Side-chain swaps in a nanobody against malonyl-(acyl-carrier protein) O-methyltransferase

The target, a bacterial malonyl-(acyl-carrier protein) O-methyltransferase: MAAERIFDDWPDRYDRWFETPIGRLVRAFEGELVLEMLAPRPGERILDVGCGTGIFTADILARGASVVGLDISLPMLRRAQRRAGTAPFAAVAGDMARLPMADSSFDRVASITAIEFFRDGAAAVAELFRVARPGAVIVVASLNRLSPWAERRKAQGQSGEKPIFRDAVFRSPAELLACAPVPGEARTAIHFLKDEDPERAGALEAQGRAERRETGAFVAVRWVKP

The starting nanobody, numbered sequentially rather than by an antibody scheme: EVQLVESGGGLVQAGGSLRLSCAASGFTIDGLVPTWYRQAPGKEREWVAAILFGGRLRYADSVKGRFTISRDNSKNTVYLQMNSLKPEDTAVYYCNVLILMGQYEDEDYWGQGTQVTVSS

Folding the sequences together gives this model.
Amino acid sequence: MAAERIFDDWPDRYDRWFETPIGRLVRAFEGELVLEMLAPRPGERILDVGCGTGIFTADILARGASVVGLDISLPMLRRAQRRAGTAPFAAVAGDMARLPMADSSFDRVASITAIEFFRDGAAAVAELFRVARPGAVIVVASLNRLSPWAERRKAQGQSGEKPIFRDAVFRSPAELLACAPVPGEARTAIHFLKDEDPERAGALEAQGRAERRETGAFVAVRWVKP
Amino acid sequence: EVQLVESGGGLVQAGGSLRLSCAASGFTIDGLVPTWYRQAPGKEREWVAAILFGGRLRYADSVKGRFTISRDNSKNTVYLQMNSLKPEDTAVYYCNVLILMGQYEDEDYWGQGTQVTVSS
């Protein structure tokens, strides 16, 4: 296969939305929330489950941690490896439902915008807990069912028109927290509409964060493994 | 340039079989969600079979047990094996792939379609 054509295909298109004015802000604000909740420390070994093209992996690497990135998609992992460059990143092909990692082997675990595609959220989160060491922080984030941004995805799932969105599960902050049997903390980001004026988005975001709104498009939950 | 080209359609007797192919160029299908749709005369387009993330296969109730979707990543091609064909399966069959653009947007790519006609 022609290496240059395959390299530059759909994973690069996946990333291009984050280069639009609104998309760039979304990436920044989501990354900020993920880092606040995950709190990576230098020298830690962190698992990124459903790492995709490595957008959030890069944020974690920049904090001085090493990352193992897991995804089912080899094209995504190849893009993530290119993004990581010489940073301490290892790519693993695998399924979130049955992680190919040993019990208690990671200092922190993150899974960002992957759990929507697993109907049994509790089983998926149990695997994240299994591979985390006792005392580890586990962060899961996804599209928030309560947000206006979810309306298109919910409609696509309800109509059955696109099979992938029929299988997808969109969760509220409370529903996402309920995927683990221990208490956790939920926060949301992206407190502006998708068609918002980029120059107003920052102020709207700060307001939604200050008010601790539960309707932001991006919900992140944090647990500590007992 | 992204292209999807279907082939393998034709005229077949009821009870017969056809194998449709969808060759992709300009991008790899590995890791995407390929879906076969069909549109019969005077009817709305409907999905028929899909390969979802993790390789999970989904079929419309009307074709379960008769149709099989598959892909060959080395050939960048998606297939639809159609067995036990019925006159009701007569339609133009379209290959589709969905590209997610971040977690909030997506884009569909469509082939031109291939005609399948099942005579009674």

All structures and binding effects here were computed, not measured, and may be mistaken.

The first trial made the swap E105Q in the binder's CDR3. E105 lay against target W17 and K194, formed a salt bridge with K194, and hydrogen-bonded through its backbone to target R153. Predicted binding was weaker than for the starting design, which remained the reference. Glutamine kept the packing and backbone bond but lost the salt bridge, and binder Q103 lost its hydrogen bond to target E30. Since glutamine resembles glutamate in shape, the missing charge probably mattered.

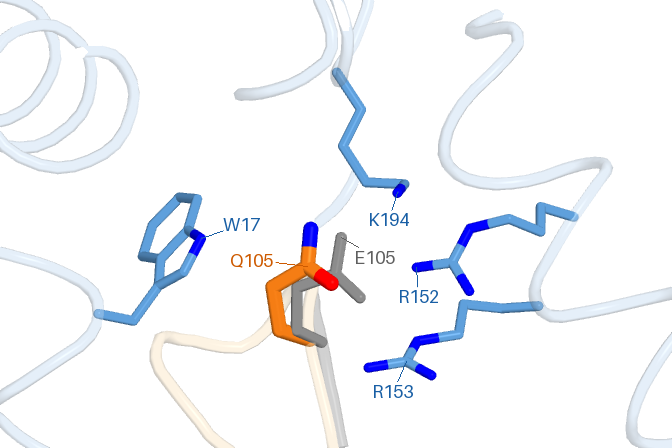
E105Q, with the old side chain in gray, the new one in orange, and target W17, R152, R153 and K194 in blue. Only one of the repeated predictions is pictured each time, with dashes for its possible hydrogen bonds; a bond that most other predictions lack is treated as absent in the text.

The second trial paired L32M in CDR1 with Y104D in CDR3. L32 touched target W10, while Y104 nestled among target W17, V26, E30, L143, W149 and A217 and hydrogen-bonded to E30. The modelled interface deteriorated. M32 still met W10, and D104 formed salt bridges with target R152 and R153 but gave up most of the tyrosine's packing. The new charge pairs may not have repaid the lost ring, though neither swap was tested alone.

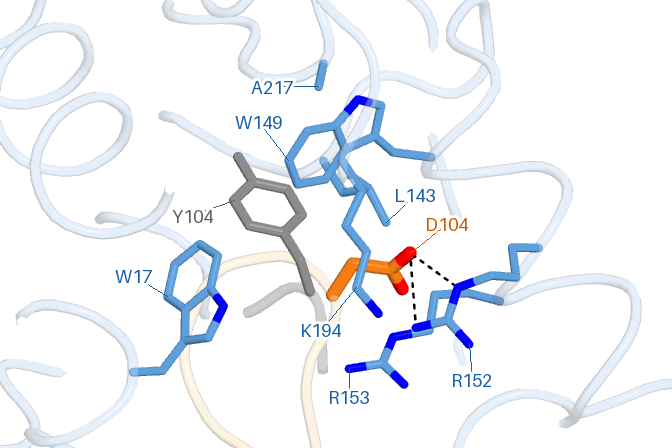
Y104D among target W17, L143, W149, R152, R153 and K194.

Next came Y104S with D106I, replacing the same tyrosine and an aspartate that paired with target R152 and R153 and rested on F165. Together they were predicted to destabilize the complex severely. No reliable bound arrangement emerged, so the loss of both aromatic packing and charge pairing was only a plausible cause.

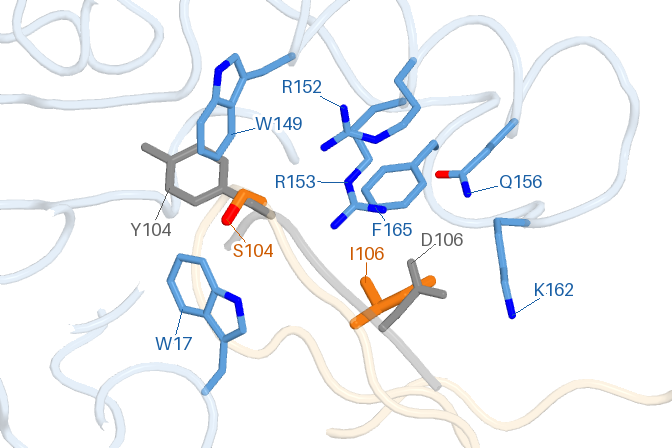
Y104S and D106I near target W17, W149, R152, R153 and F165.

A50S changed a CDR2 alanine that sat against target P163. The swap was predicted to be tolerated, and the reference stayed unchanged. Serine only grazed P163, while contact with target I164 passed from binder L52 to L100, suggesting a minor rearrangement with little net cost.

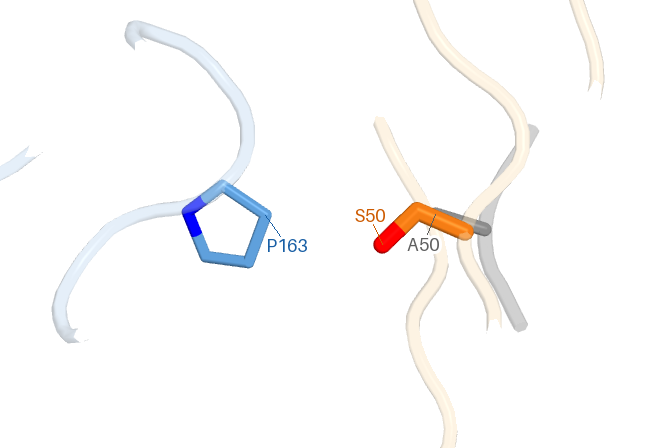
A50S beside target P163.

The fifth trial combined L32Y with L98W, enlarging leucines that touched target W10 and F165, respectively. Predicted binding was much weaker. The nanobody could not be placed with confidence; one or both rings may have been too bulky for the available space.

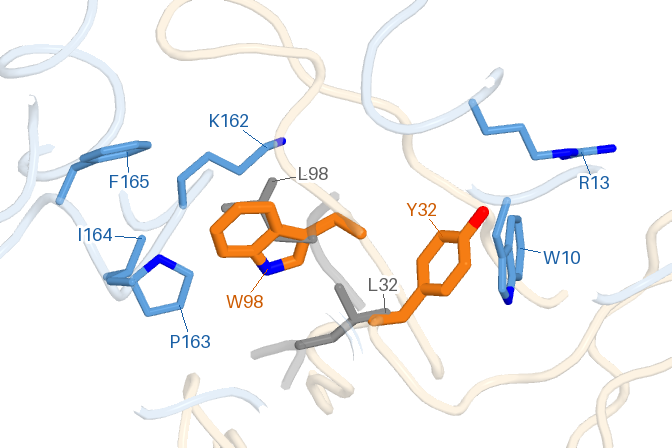
L98W and L32Y with target W10, R13, P163, I164 and F165.

F27A and F53Q removed aromatic rings from CDR1 and CDR2. F27 only brushed target W10, whereas F53 lay against target F117 and I164. The pair was predicted to be damaging. A27 made only faint contacts, and Q53 scarcely reached the ring's former partners. Lost hydrophobic packing at position 53 was a likely cause, although F27 might also have supported its own loop.

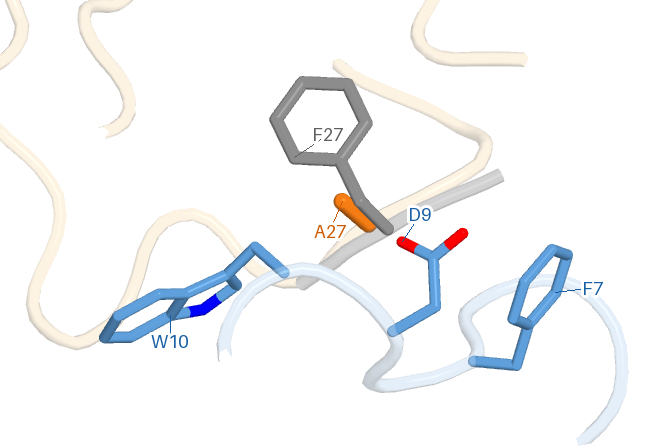
F27A near target F7, D9 and W10.

D30R reversed the charge of a CDR1 residue resting on target P75. This was predicted to weaken binding. Arginine left the proline and merely skimmed target S73 and L74, so it apparently surrendered a useful contact without finding a replacement.

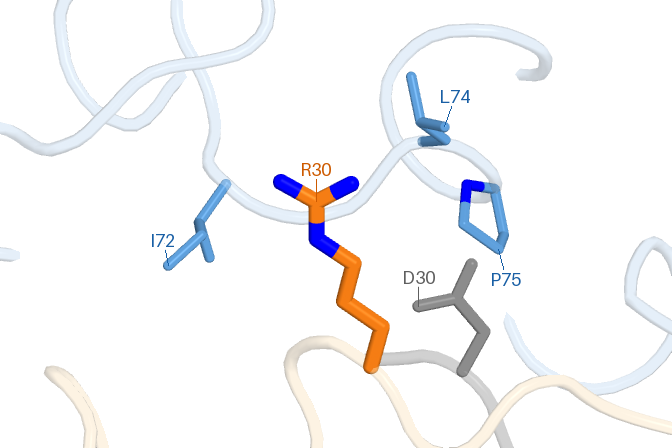
D30R beside target I72, L74 and P75.

P34L replaced a CDR1 proline that had no consistent contact with the target. It was predicted to be advantageous, and this design became the reference. Leucine made no consistent contact either, so the contacts did not explain the gain. Altered backbone freedom or packing within the nanobody was a possibility.

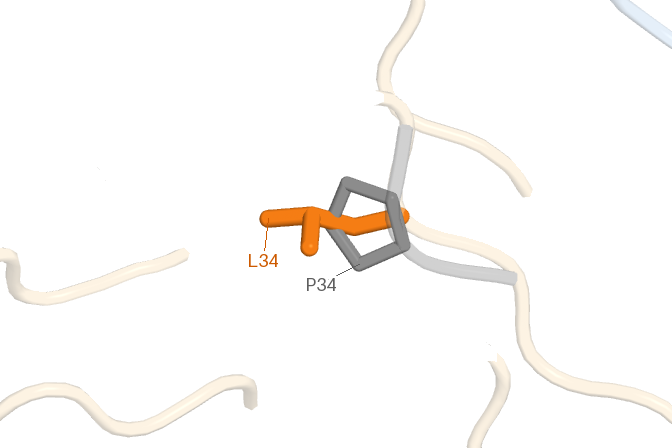
P34L, with no target residue near enough to be drawn.

The ninth trial introduced G31L and L52S. G31 lightly touched target W10 and S73, and L52 in CDR2 covered target P163, I164 and D167. The modelled interface deteriorated sharply, leaving no dependable structure to inspect. Serine may have stripped away hydrophobic packing, or leucine may have crowded a spot suited to glycine.

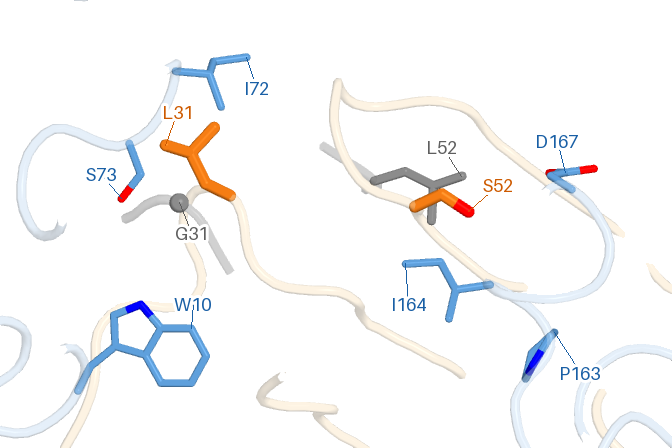
L52S and G31L with target W10, S73, P163, I164 and D167.

G54F and R56K both fell in CDR2, where G54 hardly reached target I72 and R56 hydrogen-bonded to the backbone of target F117. The pair was predicted to stabilize the complex, and both swaps joined P34L in the reference. F54 settled against target I72, D95 and F118, while K56 only grazed F117 in this model. Covering a largely hydrophobic patch seemed the likelier source of the gain, but the two effects were not separated.

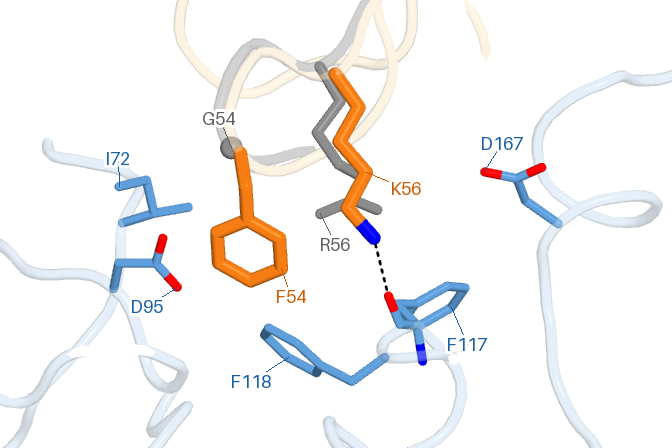
G54F and R56K near target I72, D95, F117, F118 and D167.

In CDR1, G26P was tried with T28V. G26 brushed target R13; T28 touched target D9 and P75 and bonded through its backbone to W10. Predicted binding was essentially unchanged, and neither swap was kept. P26 gained a backbone hydrogen bond with target F7, and V28 met target I6 and P75, while binder Y104 lost its packing against target E30. The W10 bond survived, presumably because it did not involve threonine's side chain.

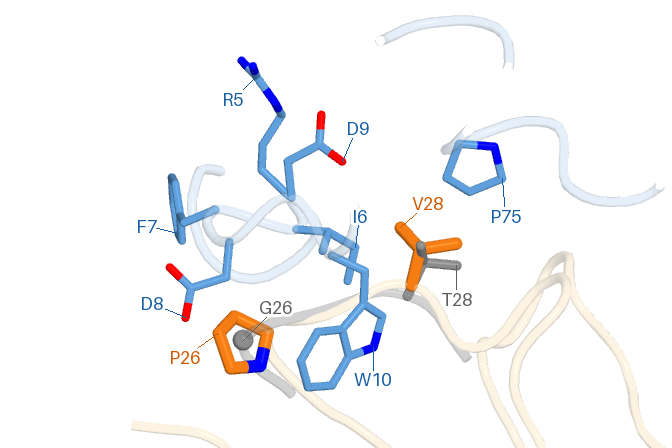
T28V and G26P beside target I6, F7, D9, W10 and P75.

R58Y and L98K replaced a CDR2 arginine paired with target D167 and the CDR3 leucine beside target F165. The combination was predicted to be highly damaging and yielded no trustworthy binding geometry. Removing a salt bridge or placing a charge against a hydrophobic surface could each have been responsible.

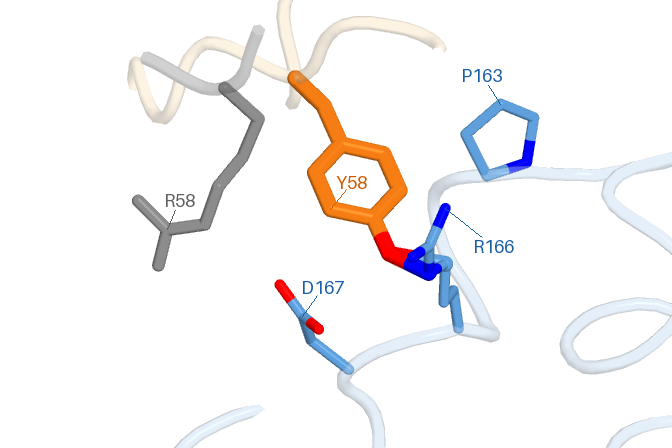
R58Y near target P163, R166 and D167.

The thirteenth trial made Q103Y and D106E in CDR3. Q103 touched target T113, E116 and L143, with a backbone bond to R153. D106 formed salt bridges with target R152, R153 and K162, hydrogen-bonded to Q156 and touched F165. The swaps were predicted to strengthen binding, and both entered the reference. Y103 hydrogen-bonded to target E30 and fitted among T113, L143, W149, A217 and F218, while binder Y104 traded target L143 for F18. E106 kept the links to R152, R153 and Q156. Tyrosine plausibly suited a hydrophobic pocket containing an acid, though the longer side chain at 106 may also have contributed.

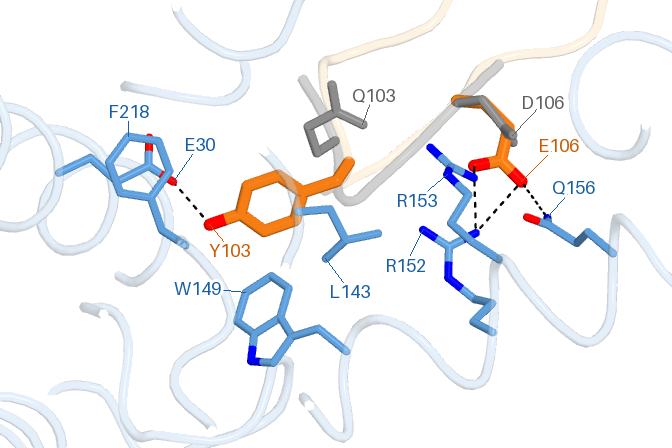
Q103Y and D106E among target E30, L143, W149, R152, R153, Q156 and F218.

D30L replaced the aspartate that rested on target P75 and now also made a backbone bond to target W10. The predicted effect was neutral, so the reference kept D30. Leucine lost that bond but lay against target L74 and P75. Taken with D30R, this suggested that contact with the proline mattered more than negative charge.

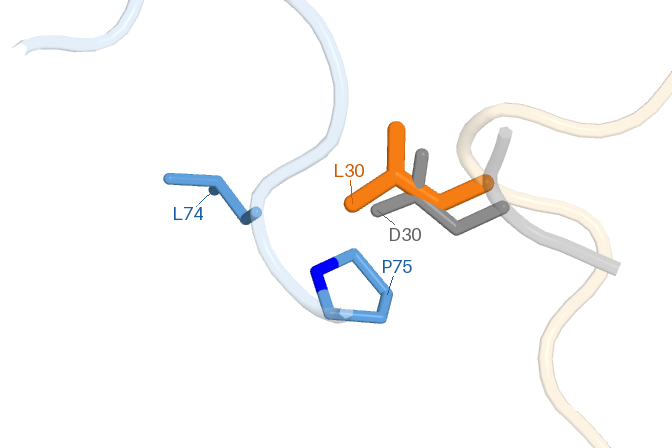
D30L beside target L74 and P75.

L98P was then combined with G102R. In the reference, L98 only skimmed target I164 and F165, and the backbone of G102 bonded to target R153. Predicted binding became far weaker. This happened even though P98 met I164 and R102 kept the backbone bond, touched target T113 and formed a salt bridge with E30. Binder T28, D30 and T35 all lost contacts, hinting that proline's rigidity or arginine's bulk had shifted how the nanobody sat.

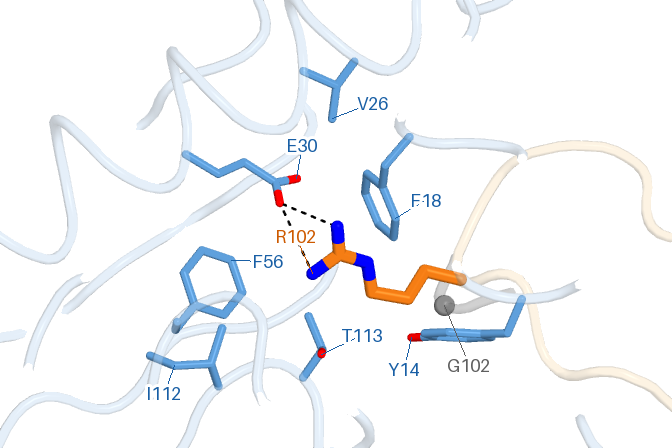
G102R among target Y14, F18, V26, E30 and T113.

T35S and E106D shortened two side chains: T35 lay against target P163, and E106 engaged target R152, R153 and Q156. The pair was predicted to destabilize the complex and was not kept. D106 retained those partners and added a salt bridge with target K162, but S35 barely reached P163, and binder W47 lost its hydrogen bond to the backbone of target G160. A looser fit around P163 may have been responsible, although a cost from the shorter acid could not be excluded.

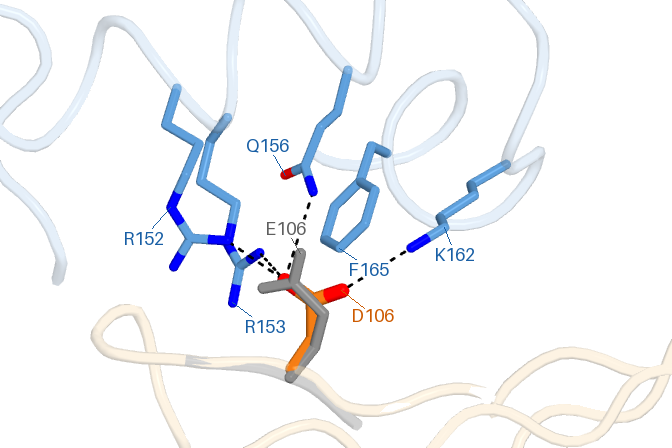
E106D near target R152, R153, Q156, K162 and F165.

The best design came from the thirteenth trial and carried P34L, G54F, R56K, Q103Y and D106E. Its interface was modelled with confidence, and its predicted binding was much stronger than at the start.

Its sequence: EVQLVESGGGLVQAGGSLRLSCAASGFTIDGLVLTWYRQAPGKEREWVAAILFFGKLRYADSVKGRFTISRDNSKNTVYLQMNSLKPEDTAVYYCNVLILMGYYEEEDYWGQGTQVTVSS

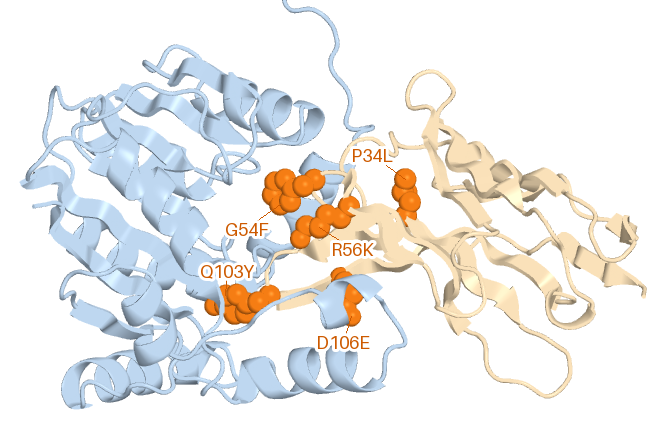
The final complex, with the target in pale blue, the binder in pale orange, and side chains that differ from the start as orange spheres.

Against this target, the predictions favored a CDR3 with aromatic residues followed by acidic ones. Tyrosines at binder positions 103 and 104 filled the hydrophobic surroundings of target E30 and hydrogen-bonded to it. Acids at 105, 106 and 108 met target K194, the R152 and R153 pair, and K162, respectively, with the clearest evidence for charge at 105.

Elsewhere, the favored design held binder T35, W47 and L52 against target P163, and F53 and F54 over target F117, I164, I72 and F118. Binder K56 and R58 both paired with target D167 in the final model. In CDR1, leucine was preferred to proline at 34, and position 30 accepted aspartate or leucine, both of which lay against target P75.

The predictions argued against neutralizing 105 or placing arginine at 30. Less certainly, since these swaps came in pairs, they disfavored small or polar replacements at 52, 53 and 104, serine at 35, tyrosine at 58, bulk at glycines 31 and 102, and tryptophan, lysine or proline at 98. New salt bridges did not rescue designs that gave up existing packing.